The target was a DUF433 domain-containing protein.

Target sequence: MRHQAVKDKAPIHPYISRKKEICDGSPIIKRTRVRVIDIAIEYDRLGYSPDQIADAHPHLGLFQIHDALSYYYEHQEELDAEIASRKKALAELRREFVPKPEEPGE

Starting nanobody, numbered sequentially along its chain: EVQLVESGGGLVQPGRSLTLSCAASGFTIIGRIMGWYRQAPGKQRELVAAIDSALTEYADSVKGRFTISRDNAKNSIYLQMNSLRPEDTALYYCAALPSENSKDLYWGQGTQVTVSS

In silico complex, binder last:
């Protein structure tokens, strides 16, 4: 045995990626806008089964959903913090007024 | 090309219910923050409810009475309004709100809700 290559740099989650320009770098299912935290909320907080999640996301397979859940639990502290931050951002919308662009009748 | 089309408004008696619908076209609601706003005569437009995937937020005045929901397959959001009061009378707008990867703000035309005896 001359060399045993260590494969520790191979992707652990082949269907998950981060792209800065998509969801501000939040982990997503590759080639979609579905965030890992979206799947985590549906499964862990709303109690939906993987089959029910797949029904709600017609372009996703169970393998992608399970990969997202695996990723979520591996990175749970980070992703729970992201969920909390997004919940806070929603709460802050109570104080925002957003005027209509180019509204007739002004 | 982008449109938000509200429906379901009307005249109702206090204590009754209405369901508002908003159908989006020209973009997907998936990964977007969507919301319902309302504007009564002489008042500023205010947030009623917002939804980011399964995360929801409500104005204090509607908590427990109103429920926002979404249906990704129909590319639509809804506002279930229960126990309606005269002070809920307003023009209700659907909105697609800015987020980290979409800076665009889209508004619907509004649907009138009038709660009167």
């Amino acid at each position: 045995m001359r060399h045993q290559a260590v494969k520790d740099k191979a992707p652990i989650h082949p269907y998950i990626s981060r792209k800065k320009e998509i969801c501000d770098g939040s982990p997503i299912i590759k080639r979609t806008r579905v965030r890992v935290i979206d799947i985590a909320i549906e499964y862990d907080r709303l109690g939906y089964s993987p089959d029910q999640i797949a029904d709600a996301h017609p372009h996703l397979g169970l393998f992608q959903i399970h990969d997202a859940l695996s990723y979520y639990y591996e990175h749970q502290e980070e992703l729970d913090a992201e969920i909390a931050s997004r919940k806070k951002a929603l709460a802050e919308l109570r104080r925002e007024f957003v005027p209509k662009p180019e509204e007739p009748g002004e | 090309e982008v449109q938000l089309v509200e429906s379901g408004g009307g005249l109702v008696q206090p204590g009754r219910s209405l369901t508002l619908s908003c159908a989006a076209s020209g973009f997907t609601i998936i990964g977007r923050i969507m919301g319902w706003y309302r504007q009564a005569p002489g008042k500023q437009r205010e947030l009623v409810a917002a939804i980011d995937s399964a995360l929801t937020e409500y104005a204090d005045s509607v908590k427990g009475r109103f429920t926002i929901s979404r249906d990704n397959a129909k590319n639509s959001i809804y506002l279930q309004m229960n126990s309606l009061r005269p002070e809920d009378t307003a023009l209700y707008y659907c909105a697609a709100l800015p987020s980290e990867n979409s800076k665009d703000l889209y508004w619907g035309q509004g649907t009138q809700v009038t709660v009167s005896s």

All complexes were modelled, and all binding outcomes were predicted from them rather than measured.

The binder replacement E57→S, in CDR2, left predicted affinity essentially unchanged. The glutamate had formed a salt bridge with target R94 and lain against L90 and A91, whereas serine reached only L90. The bridge appeared dispensable, although new hydrogen bonds elsewhere, to target R35 and D24, may have compensated. The starting design remained the incumbent.

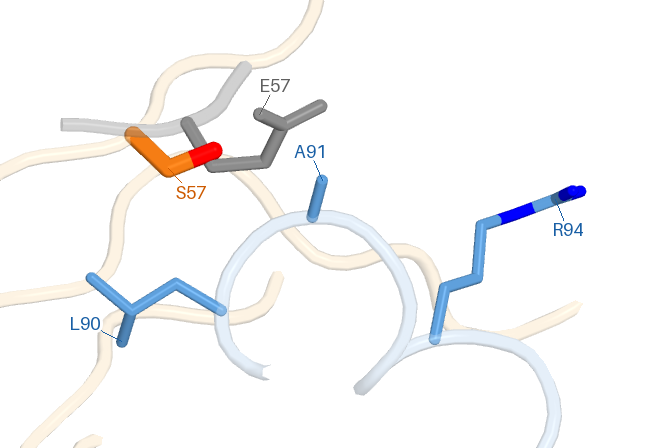
E57→S beside target L90, A91 and R94, with the old side chain gray, the new one orange and target residues blue. These views use one predicted model apiece and draw its polar contacts as dashes; the text goes by what most predictions agree on, which may be fewer bonds.

Combining D52→G and E57→N in CDR2 made predicted affinity fall sharply. Binder D52 had paired with target R35 and rested on L90, and the variant could not be placed reliably. Since position 57 had tolerated serine, losing the aspartate was the likelier cause.

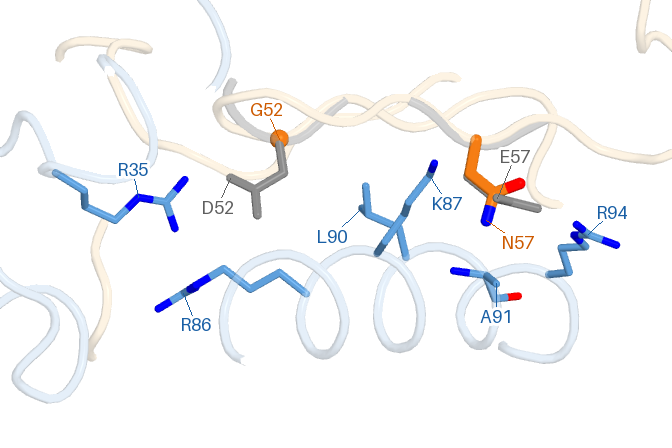
D52→G and E57→N overlaid on the earlier pose, near target R35, L90 and R94.

A variant carrying A54→G in CDR2 and D104→E in CDR3 ranked higher and became the incumbent. Alanine had leaned on target I41, which glycine only grazed, and neither acid at position 104 made a lasting contact. The contacts did not explain the gain, though glycine may have eased the CDR2 turn.

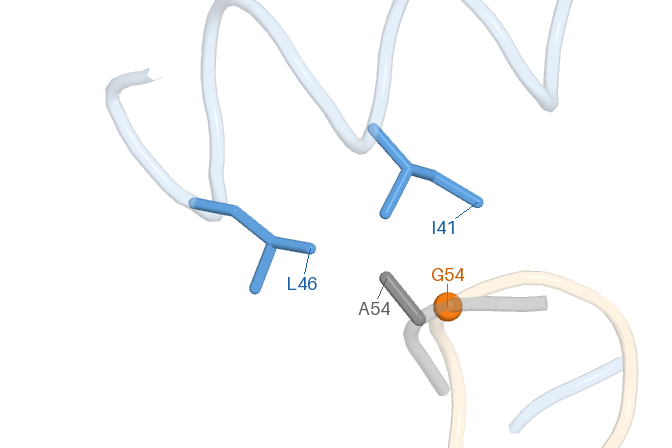
A54→G with target I41 and L46.

D52→N in CDR2 together with N101→S in CDR3 underperformed in silico. In the incumbent, D52 bridged both target R35 and R86; the neutral amide offered only a hydrogen bond to R35 while keeping the L90 contact. Serine 101 traded packing against target D24 for a backbone hydrogen bond to it and contact with C23. The lost charge pairing plausibly outweighed these interactions and new ones with target K87.

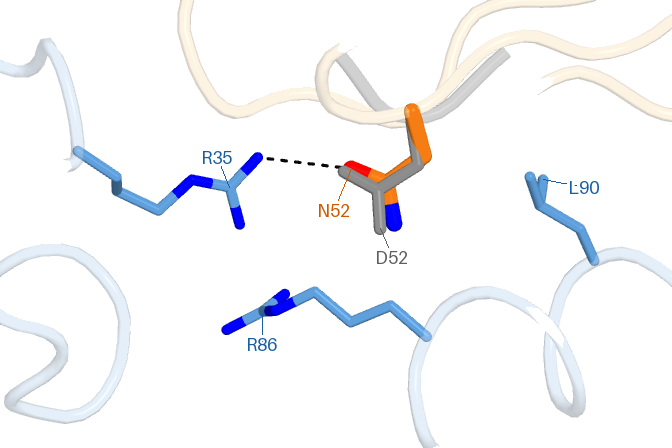
D52→N with target R35, R86 and L90.

The pair G54→F and N101→I was expected to reduce affinity. Phenylalanine reached target E42 and L46, where glycine had merely brushed I41, and binder position 101 moved from target D24 to I22. Added hydrophobic bulk thus brought no net benefit, perhaps because the turn preferred glycine.

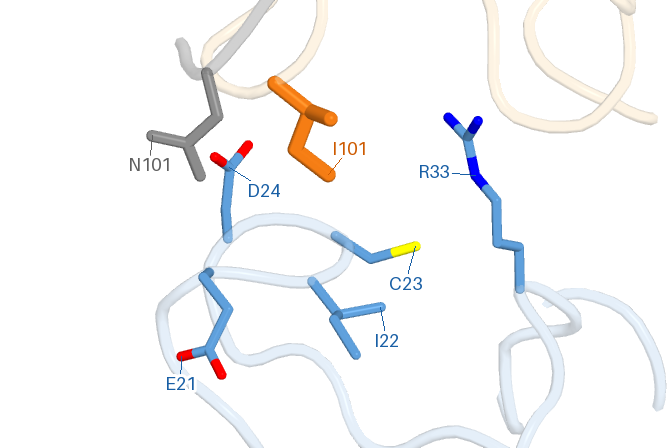
N101→I near target I22, C23 and D24, with the old binder overlaid on the new pose.

With I30→Q in CDR1 and S53→K in CDR2, the design ranked lower. Glutamine still touched target R33 but lacked the backbone hydrogen bond to it. Lysine lay against target D38 without keeping serine's hydrogen bond or forming a salt bridge, suggesting that a long side chain fitted poorly despite its complementary charge.

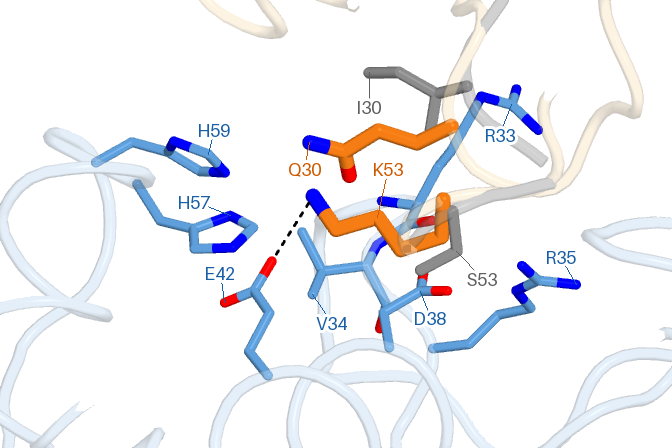
I30→Q and S53→K among target R33, V34, R35 and D38.

Predicted affinity rose with I30→V in CDR1 and L105→F in CDR3, and both were carried forward. Valine preserved the backbone hydrogen bond and packing at target R33 and also met V34, while binder E100 gained a hydrogen bond to the backbone of target C23. Position 105 had no persistent contact before or after. A better fit of valine against the target loop was plausible, but neither replacement was tested alone.

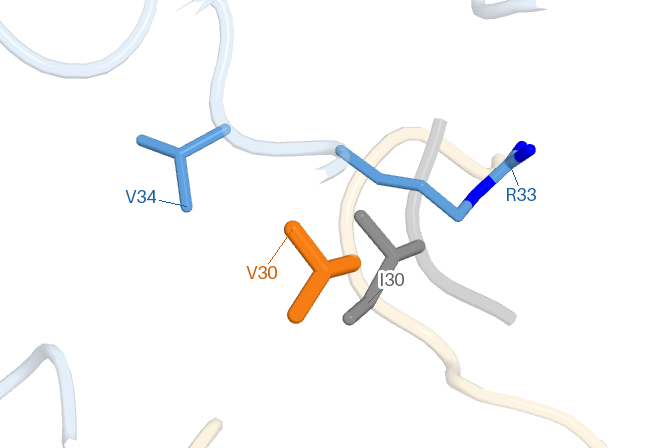
I30→V with target R33 and V34.

L55→M in CDR2 plus E100→W in CDR3 ranked below the new incumbent. Methionine covered the same target residues as leucine: I41, I83, R86 and K87. Tryptophan removed a like-charge approach to target D24, hydrogen-bonded to it and touched K20, but gave up the bond to the C23 backbone. That exchange, or the cost of ordering a flexible methionine, could have been responsible.

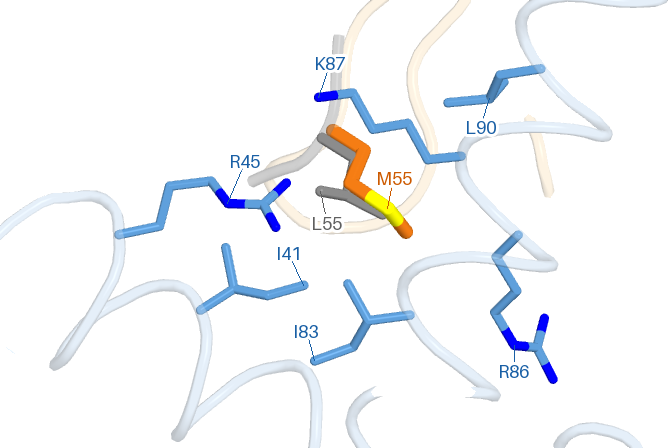
L55→M amid target I41, I83, R86 and K87.

The variant with V30→S and D52→L underperformed by a wide margin in silico. Serine lost the hold on target R33 and only skimmed V34 and H57. Leucine contacted target R86 and L90 but could form neither salt bridge, probably leaving the arginines without a countercharge. The bond from binder E100 to target C23 also disappeared.

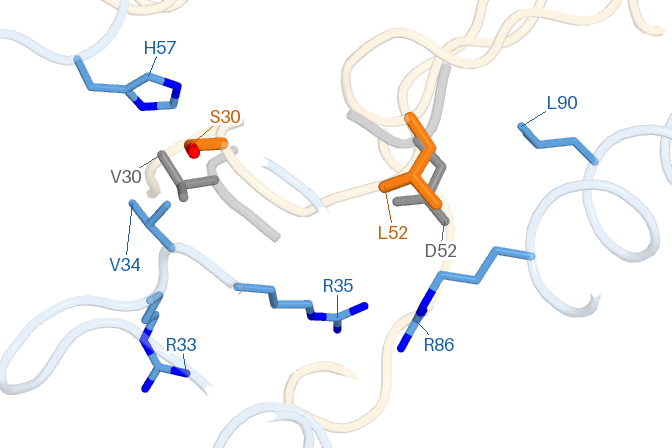
V30→S and D52→L with target R33, V34, R35, R86 and L90.

D52→E with E100→P ranked level with the incumbent and was not retained. Glutamate 52 kept the salt bridges to target R35 and R86, suggesting that charge mattered more than length. Proline exchanged the hydrogen bond to target C23 for packing against C23, D24 and R86. Elsewhere, binder N101 took over from V30 in bonding to target R33, and framework contacts with target V98 were lost, so gains and losses may have cancelled.

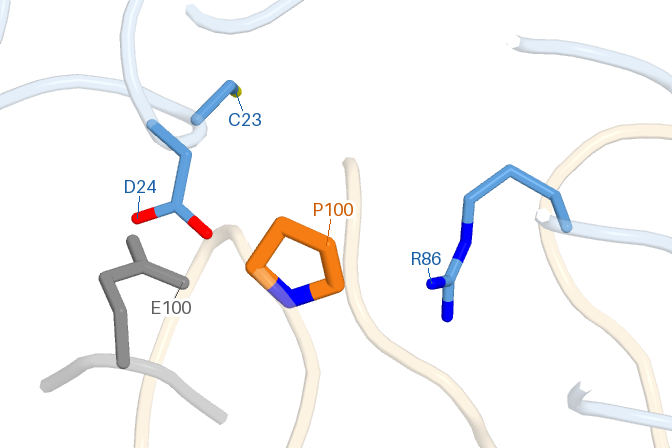
E100→P near target C23, D24 and R86, with the old binder overlaid on the new pose.

Together, D52→G and Y58→A in CDR2 were expected to reduce affinity greatly. No dependable binding arrangement emerged. The tyrosine had scarcely reached target R94, so removal of the acid between target R35 and R86 was the more evident explanation, although Y58 might have supported the nanobody's own structure.

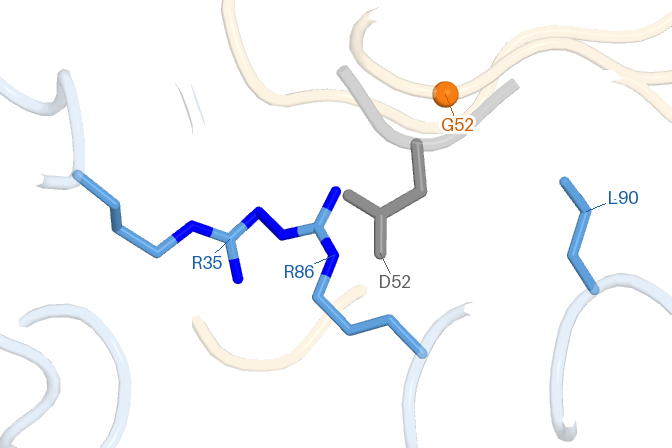
D52→G with target R35, R86 and L90.

The CDR2 replacements S53→T and Y58→P ranked far lower. Threonine touched target D38 without serine's hydrogen bond, and proline, like tyrosine, hardly met target R94. Binder V30 lost its bond to target R33, and framework L47 and W107 lost contact with target R94 and V98, respectively. Such scattered losses suggested a wider distortion, possibly from proline in a β-strand.

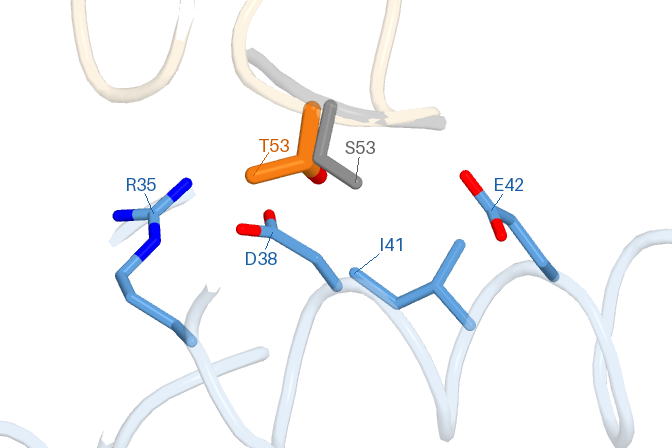
S53→T with target R35, D38, I41 and E42.

On its own, G54→D lowered predicted affinity. Glycine had lightly touched target I41 and L46; aspartate rested on L46 and brought its negative charge near target E42. Repulsion or lost backbone freedom probably contributed, while CDR3 contacts also rearranged along the target loop from K20 to D24.

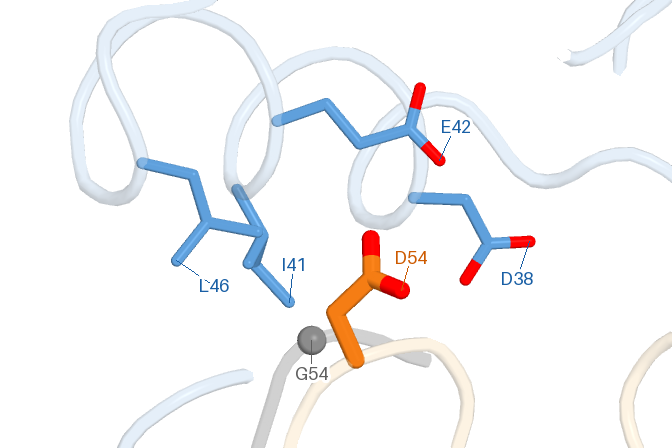
G54→D with target D38, I41, E42 and L46.

Predicted affinity fell steeply when D52→T was combined with L55→N, and the complex could not be modelled with confidence. The variant removed both the partner of target R35 and R86 and the leucine covering target I41 and I83. Small neutral polar groups presumably could perform neither role.

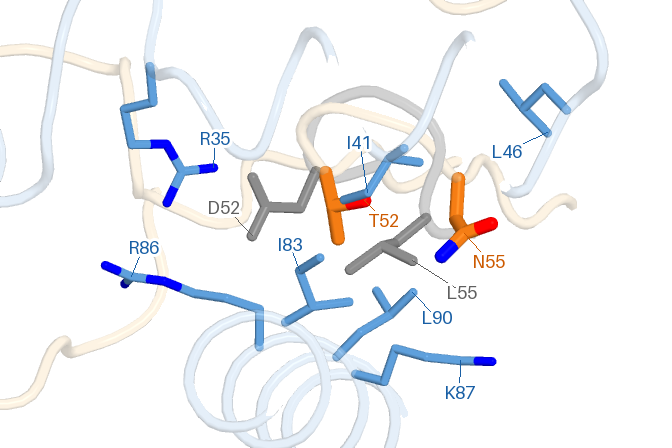
D52→T and L55→N with target R35, I41, I83 and R86.

The single replacement S53→G outperformed the incumbent in silico and succeeded it. Glycine surrendered the hydrogen bond to target D38 and made only glancing contact with it and R35, but binder G31 gained a backbone hydrogen bond to target R33. Extra room or flexibility may have let CDR1 settle, consistent with the poorer showing of the variants bearing lysine or threonine here.

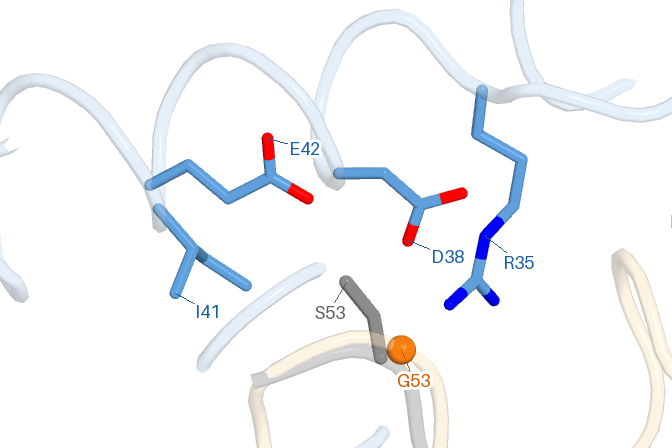
S53→G with target R35, D38, I41 and E42.

Y58→F made no appreciable difference to predicted affinity, and the incumbent stood. Both rings lay at the edge of contact with target R94, so the hydroxyl appeared to contribute little.

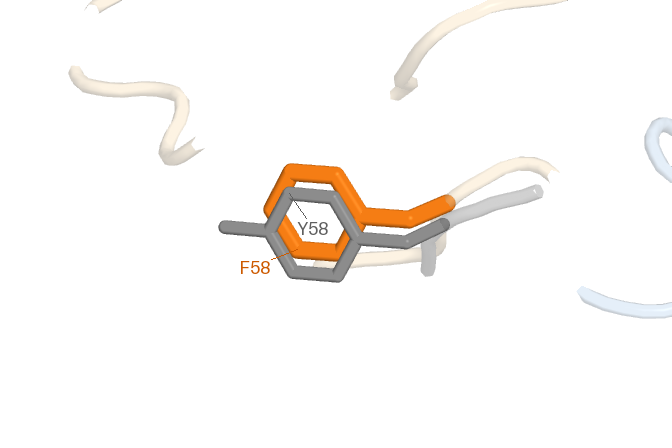
Y58→F, with no target residue near enough to be drawn.

The best design carried I30→V, S53→G, A54→G, D104→E and L105→F. It ranked far higher than the starting nanobody, and its interface was modelled with confidence.

Final sequence: EVQLVESGGGLVQPGRSLTLSCAASGFTIVGRIMGWYRQAPGKQRELVAAIDGGLTEYADSVKGRFTISRDNAKNSIYLQMNSLRPEDTALYYCAALPSENSKEFYWGQGTQVTVSS

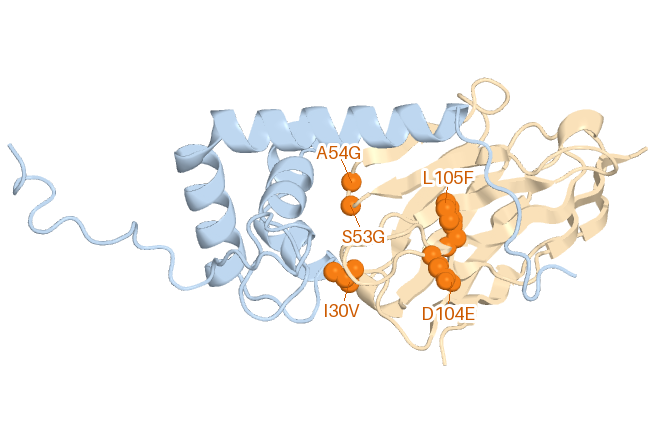
The final complex, with the target pale blue, the binder pale orange and side chains differing from the start as orange spheres.

Overall, the predictions favored an acid at binder position 52, paired with target R35 and R86, and leucine at 55, against target I41 and I83. They favored glycines at binder 53 and 54 and a compact hydrophobic residue at 30, with binder V30 and G31 making backbone hydrogen bonds to target R33. The preferences at 30, 52 and 55 were inferred only from paired replacements. Binder E100 engaged target C23 and R33, and binder E57 and D60 paired with target R94, although serine was tolerated at 57. The untested binder residues Y37, L47, L97 and W107 supplied hydrophobic contact around target L93 and V98. The predictions disfavored variants with a neutral residue at binder 52, larger side chains at 53, bulk or negative charge at 54, polar residues at 30 or 55, or no aromatic ring at 58.